# Shaping a minibinder to the helix of a bZIP transcription factor

An arginine stands out from one helix of the target, flanked by leucine and isoleucine side chains and offering both a positive charge and a long, greasy stem. The target is a bZIP transcription factor from Ruminococcus sp., or possibly one domain of it, and the binder is an 89-residue helical miniprotein. All the structures and binding changes here are a computational model's predictions, not laboratory observations.

Target sequence: MYDAQSGNVYCDWCHALLGNINGEGNYFALIRTKYCPECRRFARSDSNRAAQRAYRKRKRLEKQQLIIKSELLQEENRLLRERIKELRRNEL

Starting binder: SEEEEAMEEYKENMLIHIKLYMQLAKIIIAMAEGKNEEVKEQAEEILEELEEIFDEAEEATDIEAVLKAGDEKESAGKQVKQLLKEAMQ

That arginine is the target's Arg81, within a site running from Lys63 to Glu91. The binder lays its first and third helices along this stretch. Each mutant is built on the running best and compared with it, beginning with the starting binder.

## The edges and the face around the target's Arg81

If we give the binder aspartate in place of Glu64 and arginine in place of Lys85, does it hold the target any differently? Not really; the prediction is about the same. The shorter acid still forms a salt bridge with the target's Arg88, while binder position 85 has no lasting contact either way. Both mutations preserve charge, and neither is kept.

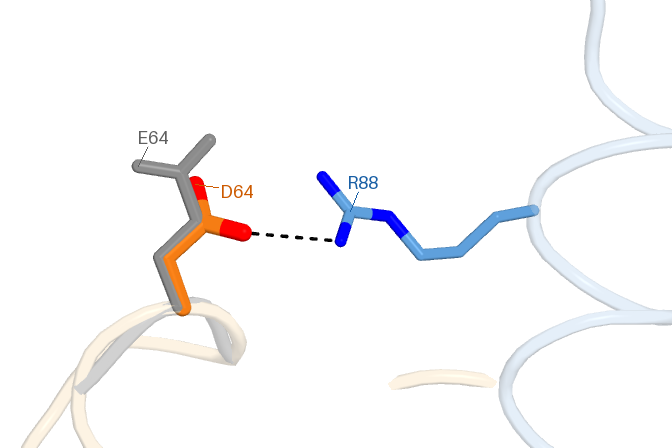
Aspartate in place of the binder's Glu64 beside the target's Arg88, with the old binder laid onto the new pose; in close-ups, old side chains are gray, new ones orange and target residues blue. Each close-up shows one of several predicted models, with close polar atoms joined by dashes; the description keeps to bonds found in a majority of the models.

Is predicted binding lower or higher with tyrosine in place of the binder's Glu9 and glutamine in place of its Tyr10? Lower. In the running best, Glu9 rests on the target's Leu80, while Tyr10 lies across Asn77, Leu80, Arg81 and Ile84 and hydrogen bonds to Arg81. The model cannot place this mutant reliably, so its contacts are unknown. Losing the broad ring at position 10 is a plausible cause, though position 9 changes too.

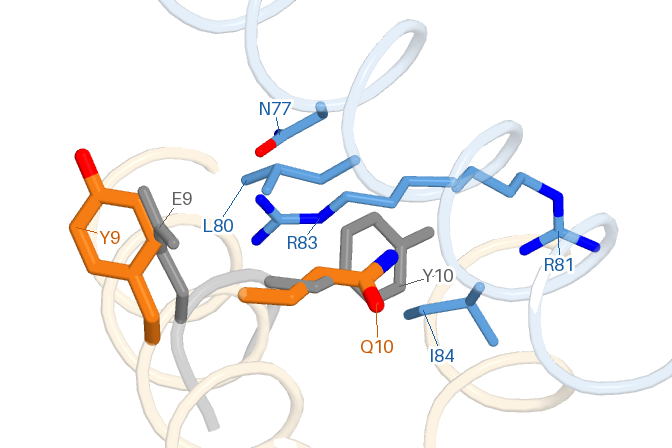
Glutamine in place of Tyr10 and tyrosine in place of Glu9, laid onto the earlier pose near the target's Asn77, Leu80, Arg81 and Ile84.

Would phenylalanine in place of the binder's Glu9, with glutamine in place of its Met88, hurt how it sticks? No, likely no real effect. The ring meets the target's Leu80 as the glutamate did, and binder position 88 still only grazes the target's Lys63. An aromatic seems tolerable at position 9, which turns suspicion for the previous loss toward position 10.

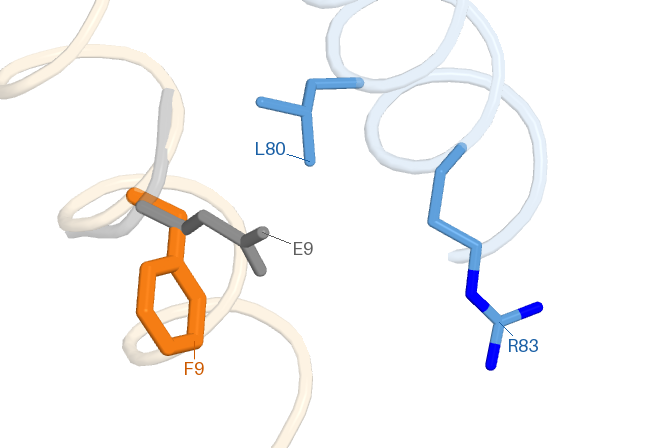
Phenylalanine in place of the binder's Glu9, beside the target's Leu80 and Arg83.

Does the hold change if the binder has aspartate in place of Glu74 and tyrosine in place of Met88? It is predicted to stay much as before. Aspartate keeps the hydrogen bond to the target's Gln74, which the binder's Lys73 now bonds to as well. The tyrosine settles against the target's Lys63, as does the binder's Leu24, and the binder's Ile27 reaches the target's Glu62. These added contacts bring no evident gain.

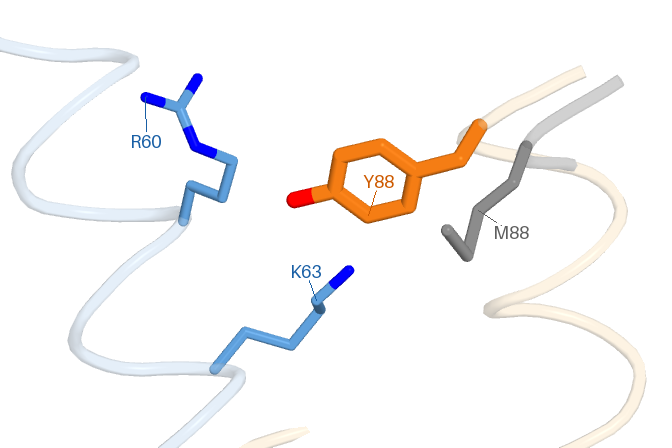
Tyrosine in place of the binder's Met88, near the target's Arg60 and Lys63.

Is binding expected to be lower or higher with lysine in place of the binder's Tyr10 and aspartate in place of its Asn13? Much lower. No trustworthy pose emerges, so the explanation rests on chemistry. Lysine would trade the ring for a positive charge near the target's Arg81. Aspartate would face the target's acidic Glu76, to which Asn13 hydrogen bonds. Either repulsion could contribute.

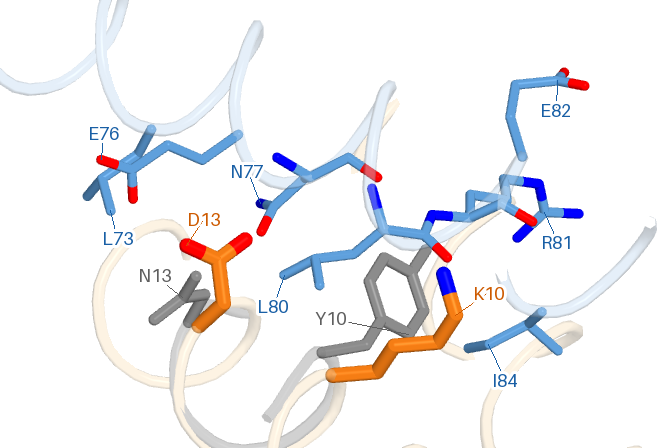
Lysine in place of Tyr10 and aspartate in place of Asn13, laid onto the earlier pose near the target's Glu76, Leu80, Arg81 and Ile84.

## Around the target's Leu66 and Gln74

Would asparagine in place of both Glu74 and Lys81 on the binder hurt its grip? No, it should help, actually. Asn74 preserves the hydrogen bond to the target's Gln74, and the binder's Lys73 adds its own. Binder position 81 goes from brushing that glutamine to having no stable contact. The contacts do not explain the gain, since the aspartate mutant makes the same bonds without benefit. Both mutations are carried into a new running best.

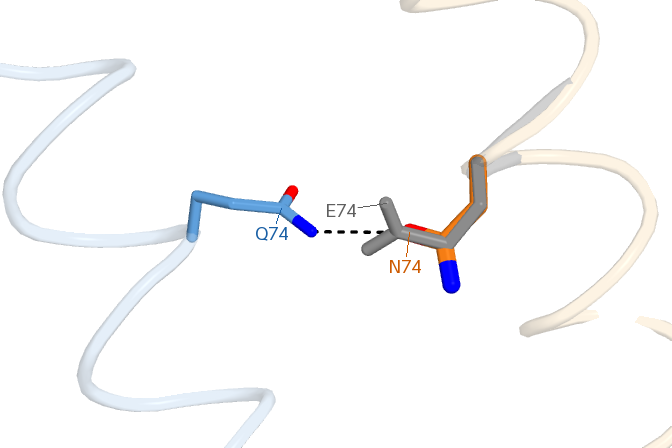
Asparagine in place of the binder's Glu74, facing the target's Gln74.

If we put phenylalanine in place of the binder's Leu20 and asparagine in place of its Leu84, does it hold on differently? Not appreciably, the model says. Leu20 sits against the target's Leu66, Lys69 and Ser70, and the ring exchanges Ser70 for Leu73. Binder position 84 leaves the target's Ile67 to touch and hydrogen bond with Lys63. Meanwhile the binder's Leu24 picks up the target's Lys63 and Ile67, and its Ile27 meets Glu62. Gains and losses may simply balance.

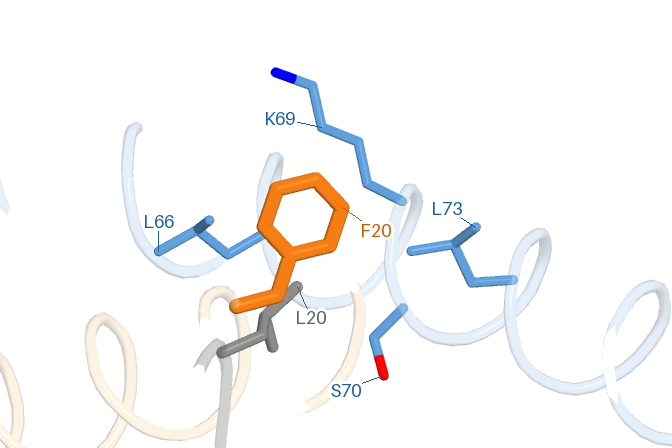
Phenylalanine in place of the binder's Leu20, among the target's Leu66, Lys69, Ser70 and Leu73.

Does predicted binding fall or rise with tyrosine in place of the binder's Leu20 and glutamine in place of its Asn74? It falls. Tyrosine touches the same target residues as phenylalanine did, but the longer amide at position 74 loses the hydrogen bond to the target's Gln74 and hardly reaches it. That lost bond is a reasonable suspect, although the tyrosine's hydroxyl could also be unwelcome.

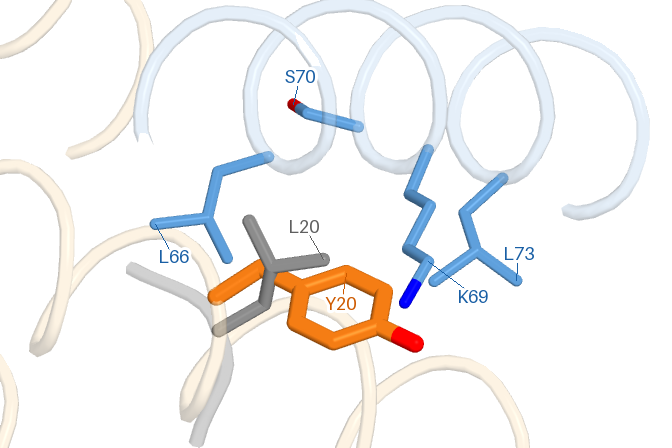
Tyrosine in place of the binder's Leu20, among the target's Leu66, Lys69, Ser70 and Leu73.

## From the target's Arg88 back along the helix

Would valine in place of the binder's Ile63, with phenylalanine in place of its Leu67, hurt binding? No, it is predicted to help a great deal. Valine retains the isoleucine's contacts with the target's Ile84 and Arg88. Phenylalanine keeps the backbone hydrogen bond and side-chain contact with the target's Arg81, and extends over Ile84 and Lys85. A flat ring suits the hydrocarbon stems of arginine and lysine, so wider coverage is a likely explanation, though valine's share is untested. This mutant becomes the running best.

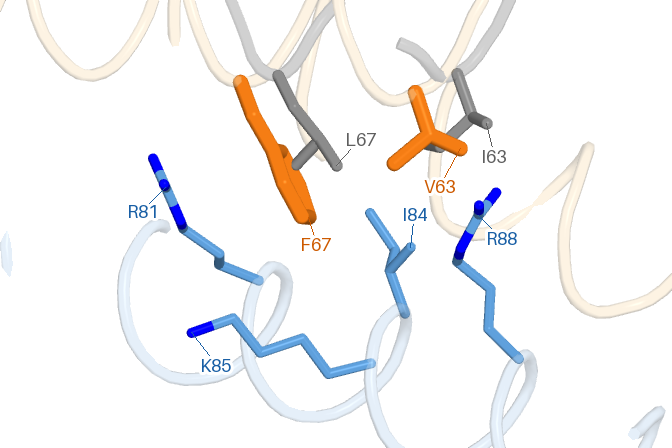
Phenylalanine in place of Leu67 and valine in place of Ile63, against the target's Arg81, Ile84, Lys85 and Arg88.

With histidine in place of Asn13 and valine in place of Phe67, does the binder hold on any differently? Yes, it is predicted to lose hold. Histidine keeps the bond to the target's Glu76 and adds contact with Leu80, and the binder's Lys73 bonds to the target's Asn77 as the pose shifts. Valine, however, touches only the target's Arg81, giving up Ile84, Lys85 and the backbone bond. This fits the idea that position 67 needs a broad side chain.

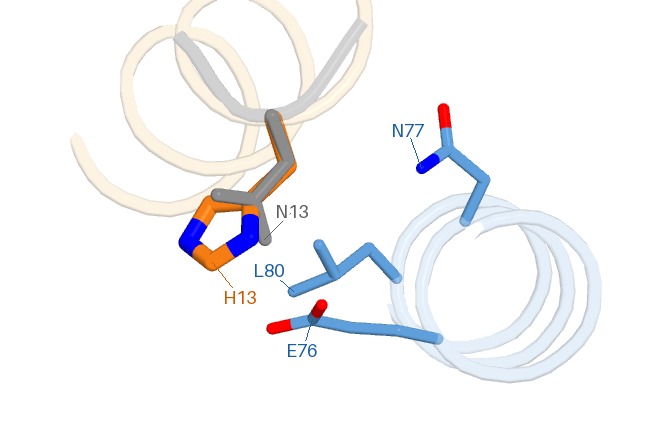
Histidine in place of Asn13 near the target's Glu76, Asn77 and Leu80, with the old binder laid onto the new pose.

Is modelled binding lower or higher with serine in place of the binder's Asn13 and isoleucine in place of its Leu20? Higher. Serine's small hydroxyl bonds to the target's Asn77 as well as Glu76. Leucine in the running best covers the target's Leu66 and Lys69, while isoleucine also takes in Ser70 and Leu73. The binder's Ile27 now meets the target's Lys63, and its Lys73 bonds to Asn77. Either mutation could be improving the fit, and both join the running best.

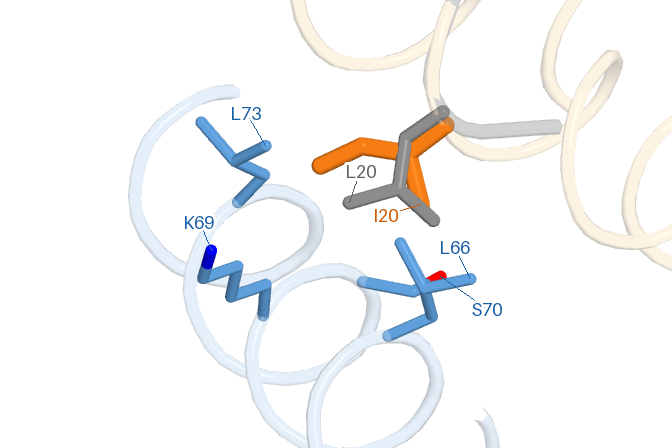
Isoleucine in place of the binder's Leu20, against the target's Leu66, Lys69, Ser70 and Leu73.

## The patch at the target's Ser70 and the tip at Glu91

Would glutamine in place of the binder's His17, with phenylalanine in place of its Tyr21, hurt how it sticks? Yes, it is predicted to hurt. His17 hydrogen bonds to the side chain and backbone of the target's Ser70 and nestles against Ser70, Leu73 and Gln74. Glutamine keeps those bonds and adds others to Gln74 and Asn77, but fits snugly only against Leu73. The binder's Ile20 loses the target's Leu73, and its Lys73 loses Asn77. Position 21 skims the target in either form, so the missing histidine ring seems the likelier cause.

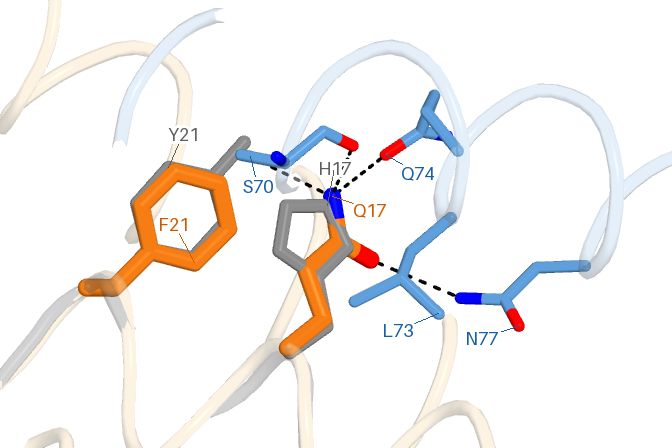
Glutamine in place of His17 and phenylalanine in place of Tyr21 near the target's Ser70, Leu73, Gln74 and Asn77, with the old binder laid onto the new pose.

If the binder has alanine in place of Ile16 and glutamine in place of His17, does its hold change? Yes, the model has it weakening. Alanine still touches the target's Leu73, though the binder's Ile20 no longer does, and the binder's Ser13 moves against the target's Glu76. Glutamine bonds to the target's Ser70 and Gln74 but again lacks histidine's close fit against Ser70. Either smaller side chain might leave this patch underfilled.

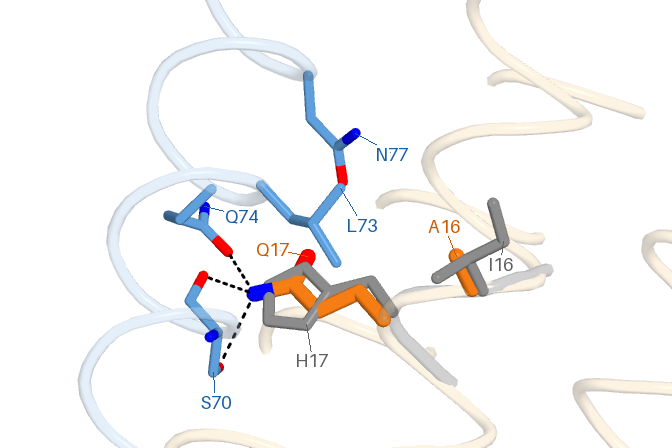
Glutamine in place of His17 and alanine in place of Ile16, near the target's Ser70, Leu73, Gln74 and Asn77.

Is predicted binding lower or higher with leucine in place of both Glu3 and Ile46 on the binder? Neither; it is essentially the same. Glu3 forms a salt bridge with the target's Arg88 but lies near the like-charged Glu91. Leucine gives up both attraction and repulsion, perhaps an even trade, and leans on the target's Ile84, Leu87 and Glu91. The binder's Met7 gains the target's Ile84, while its Tyr10 no longer presses against Arg81. Position 46, on the binder's second helix, has no persistent target contact.

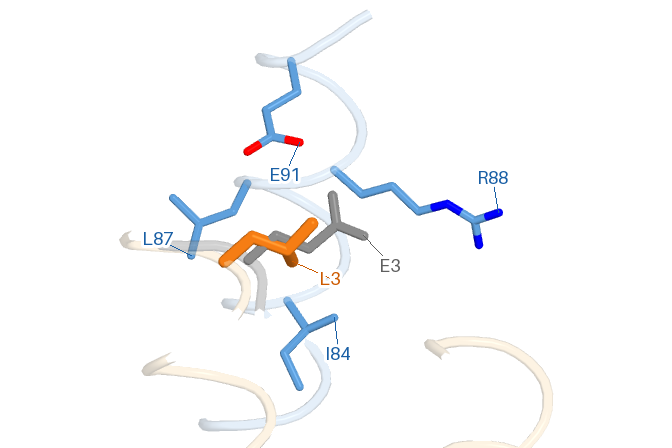
Leucine in place of the binder's Glu3, near the target's Ile84, Leu87, Arg88 and Glu91.

Would glutamine in place of the binder's His17, with arginine in place of its Gln82, weaken the interaction? Yes, that is the prediction. Binder position 82 stays out of steady reach of the target, which points toward position 17. Glutamine bonds to the target's Ser70, Gln74 and Asn77, yet neither it nor the binder's Ile20 fits closely against Ser70 any longer. Ile20 also loses the target's Leu73, and the binder's Lys73 loses Asn77.

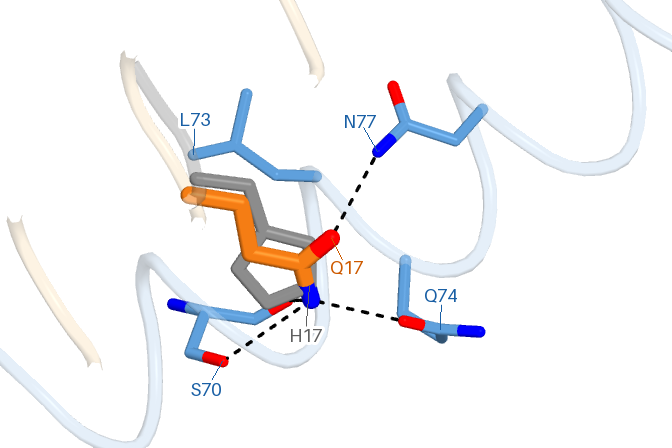
Glutamine in place of the binder's His17, facing the target's Ser70, Leu73, Gln74 and Asn77.

Does the binder hold differently with leucine in place of Glu3 and alanine in place of Ile16? Not really, by the model's estimate. Leucine trades the salt bridge for nonpolar contact with the target's Ile84 and Arg88, and the binder's Met7 again reaches Ile84. Alanine stays on the target's Leu73, the binder's Ser13 meets Glu76, and its Ile20 slips off Leu73. Since this is tolerated, neither the alanine nor that lost contact is likely to explain the glutamine mutants' losses alone.

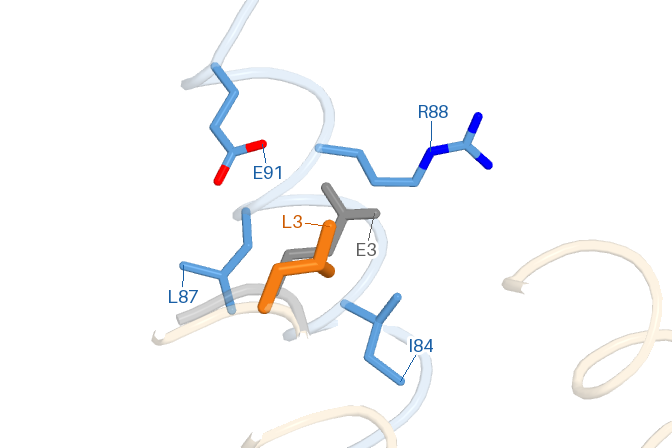
Leucine in place of the binder's Glu3, beside the target's Ile84, Leu87, Arg88 and Glu91.

Is computed binding lower or higher with alanine in place of the binder's Glu9 and glutamine in place of its His17? Lower. Alanine maintains contact with the target's Leu80. Glutamine again bonds to the target's Ser70, Gln74 and Asn77 while sitting closely only against Leu73, and the binder's Ile20 and Lys73 lose Leu73 and Asn77 respectively. Glutamine 17 is never tested alone, but its poorer showing with every partner suggests that extra hydrogen bonds cannot replace the ring's fit.

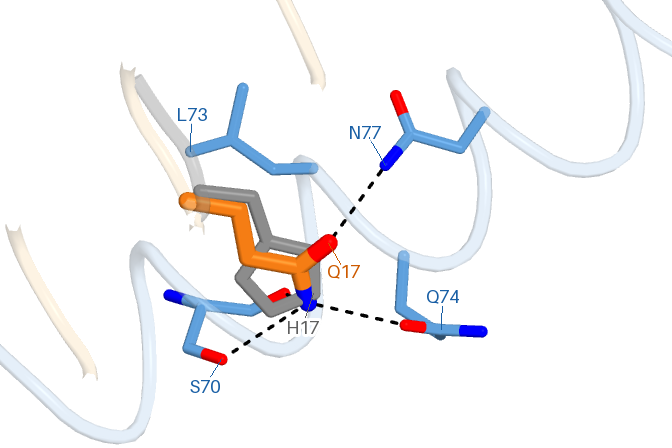
Glutamine in place of the binder's His17, with the target's Ser70, Leu73, Gln74 and Asn77.

## The whole interface

The best design overall carries Ser13, Ile20, Val63, Phe67, Asn74 and Asn81. It is predicted to bind far better than the starting binder, with a confidently modelled interface.

Final binder: SEEEEAMEEYKESMLIHIKIYMQLAKIIIAMAEGKNEEVKEQAEEILEELEEIFDEAEEATDVEAVFKAGDEKNSAGKQVNQLLKEAMQ

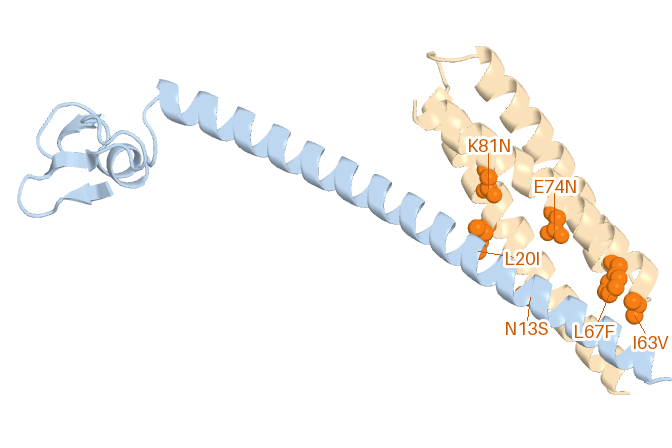
The final complex, with the target in pale blue, the binder in pale orange and the side chains that differ from the start as orange spheres.

The predictions favor broad rings around the target's Arg81: binder Tyr10 on the Leu80 side and Phe67, accompanied by Val63, toward Ile84 and Lys85. Acids at binder positions 64 and 71 pair with the target's Arg88 and Arg81. Along the middle of the target helix, the model prefers histidine at binder position 17 against Ser70 and isoleucine at 20 across Leu66 and Leu73. Short, neutral hydrogen-bonding side chains suit the polar spots, with binder Ser13 facing Glu76 and Asn77, and binder Asn74 facing Gln74.

Binder positions 3, 9, 16 and 88 appear more forgiving. Because the mutations come in pairs, the cautions are inferences. The predictions argue against removing the ring at binder position 10 or 17, shrinking position 67 to valine, setting an acid opposite the target's Glu76, or lengthening the amide at binder position 74.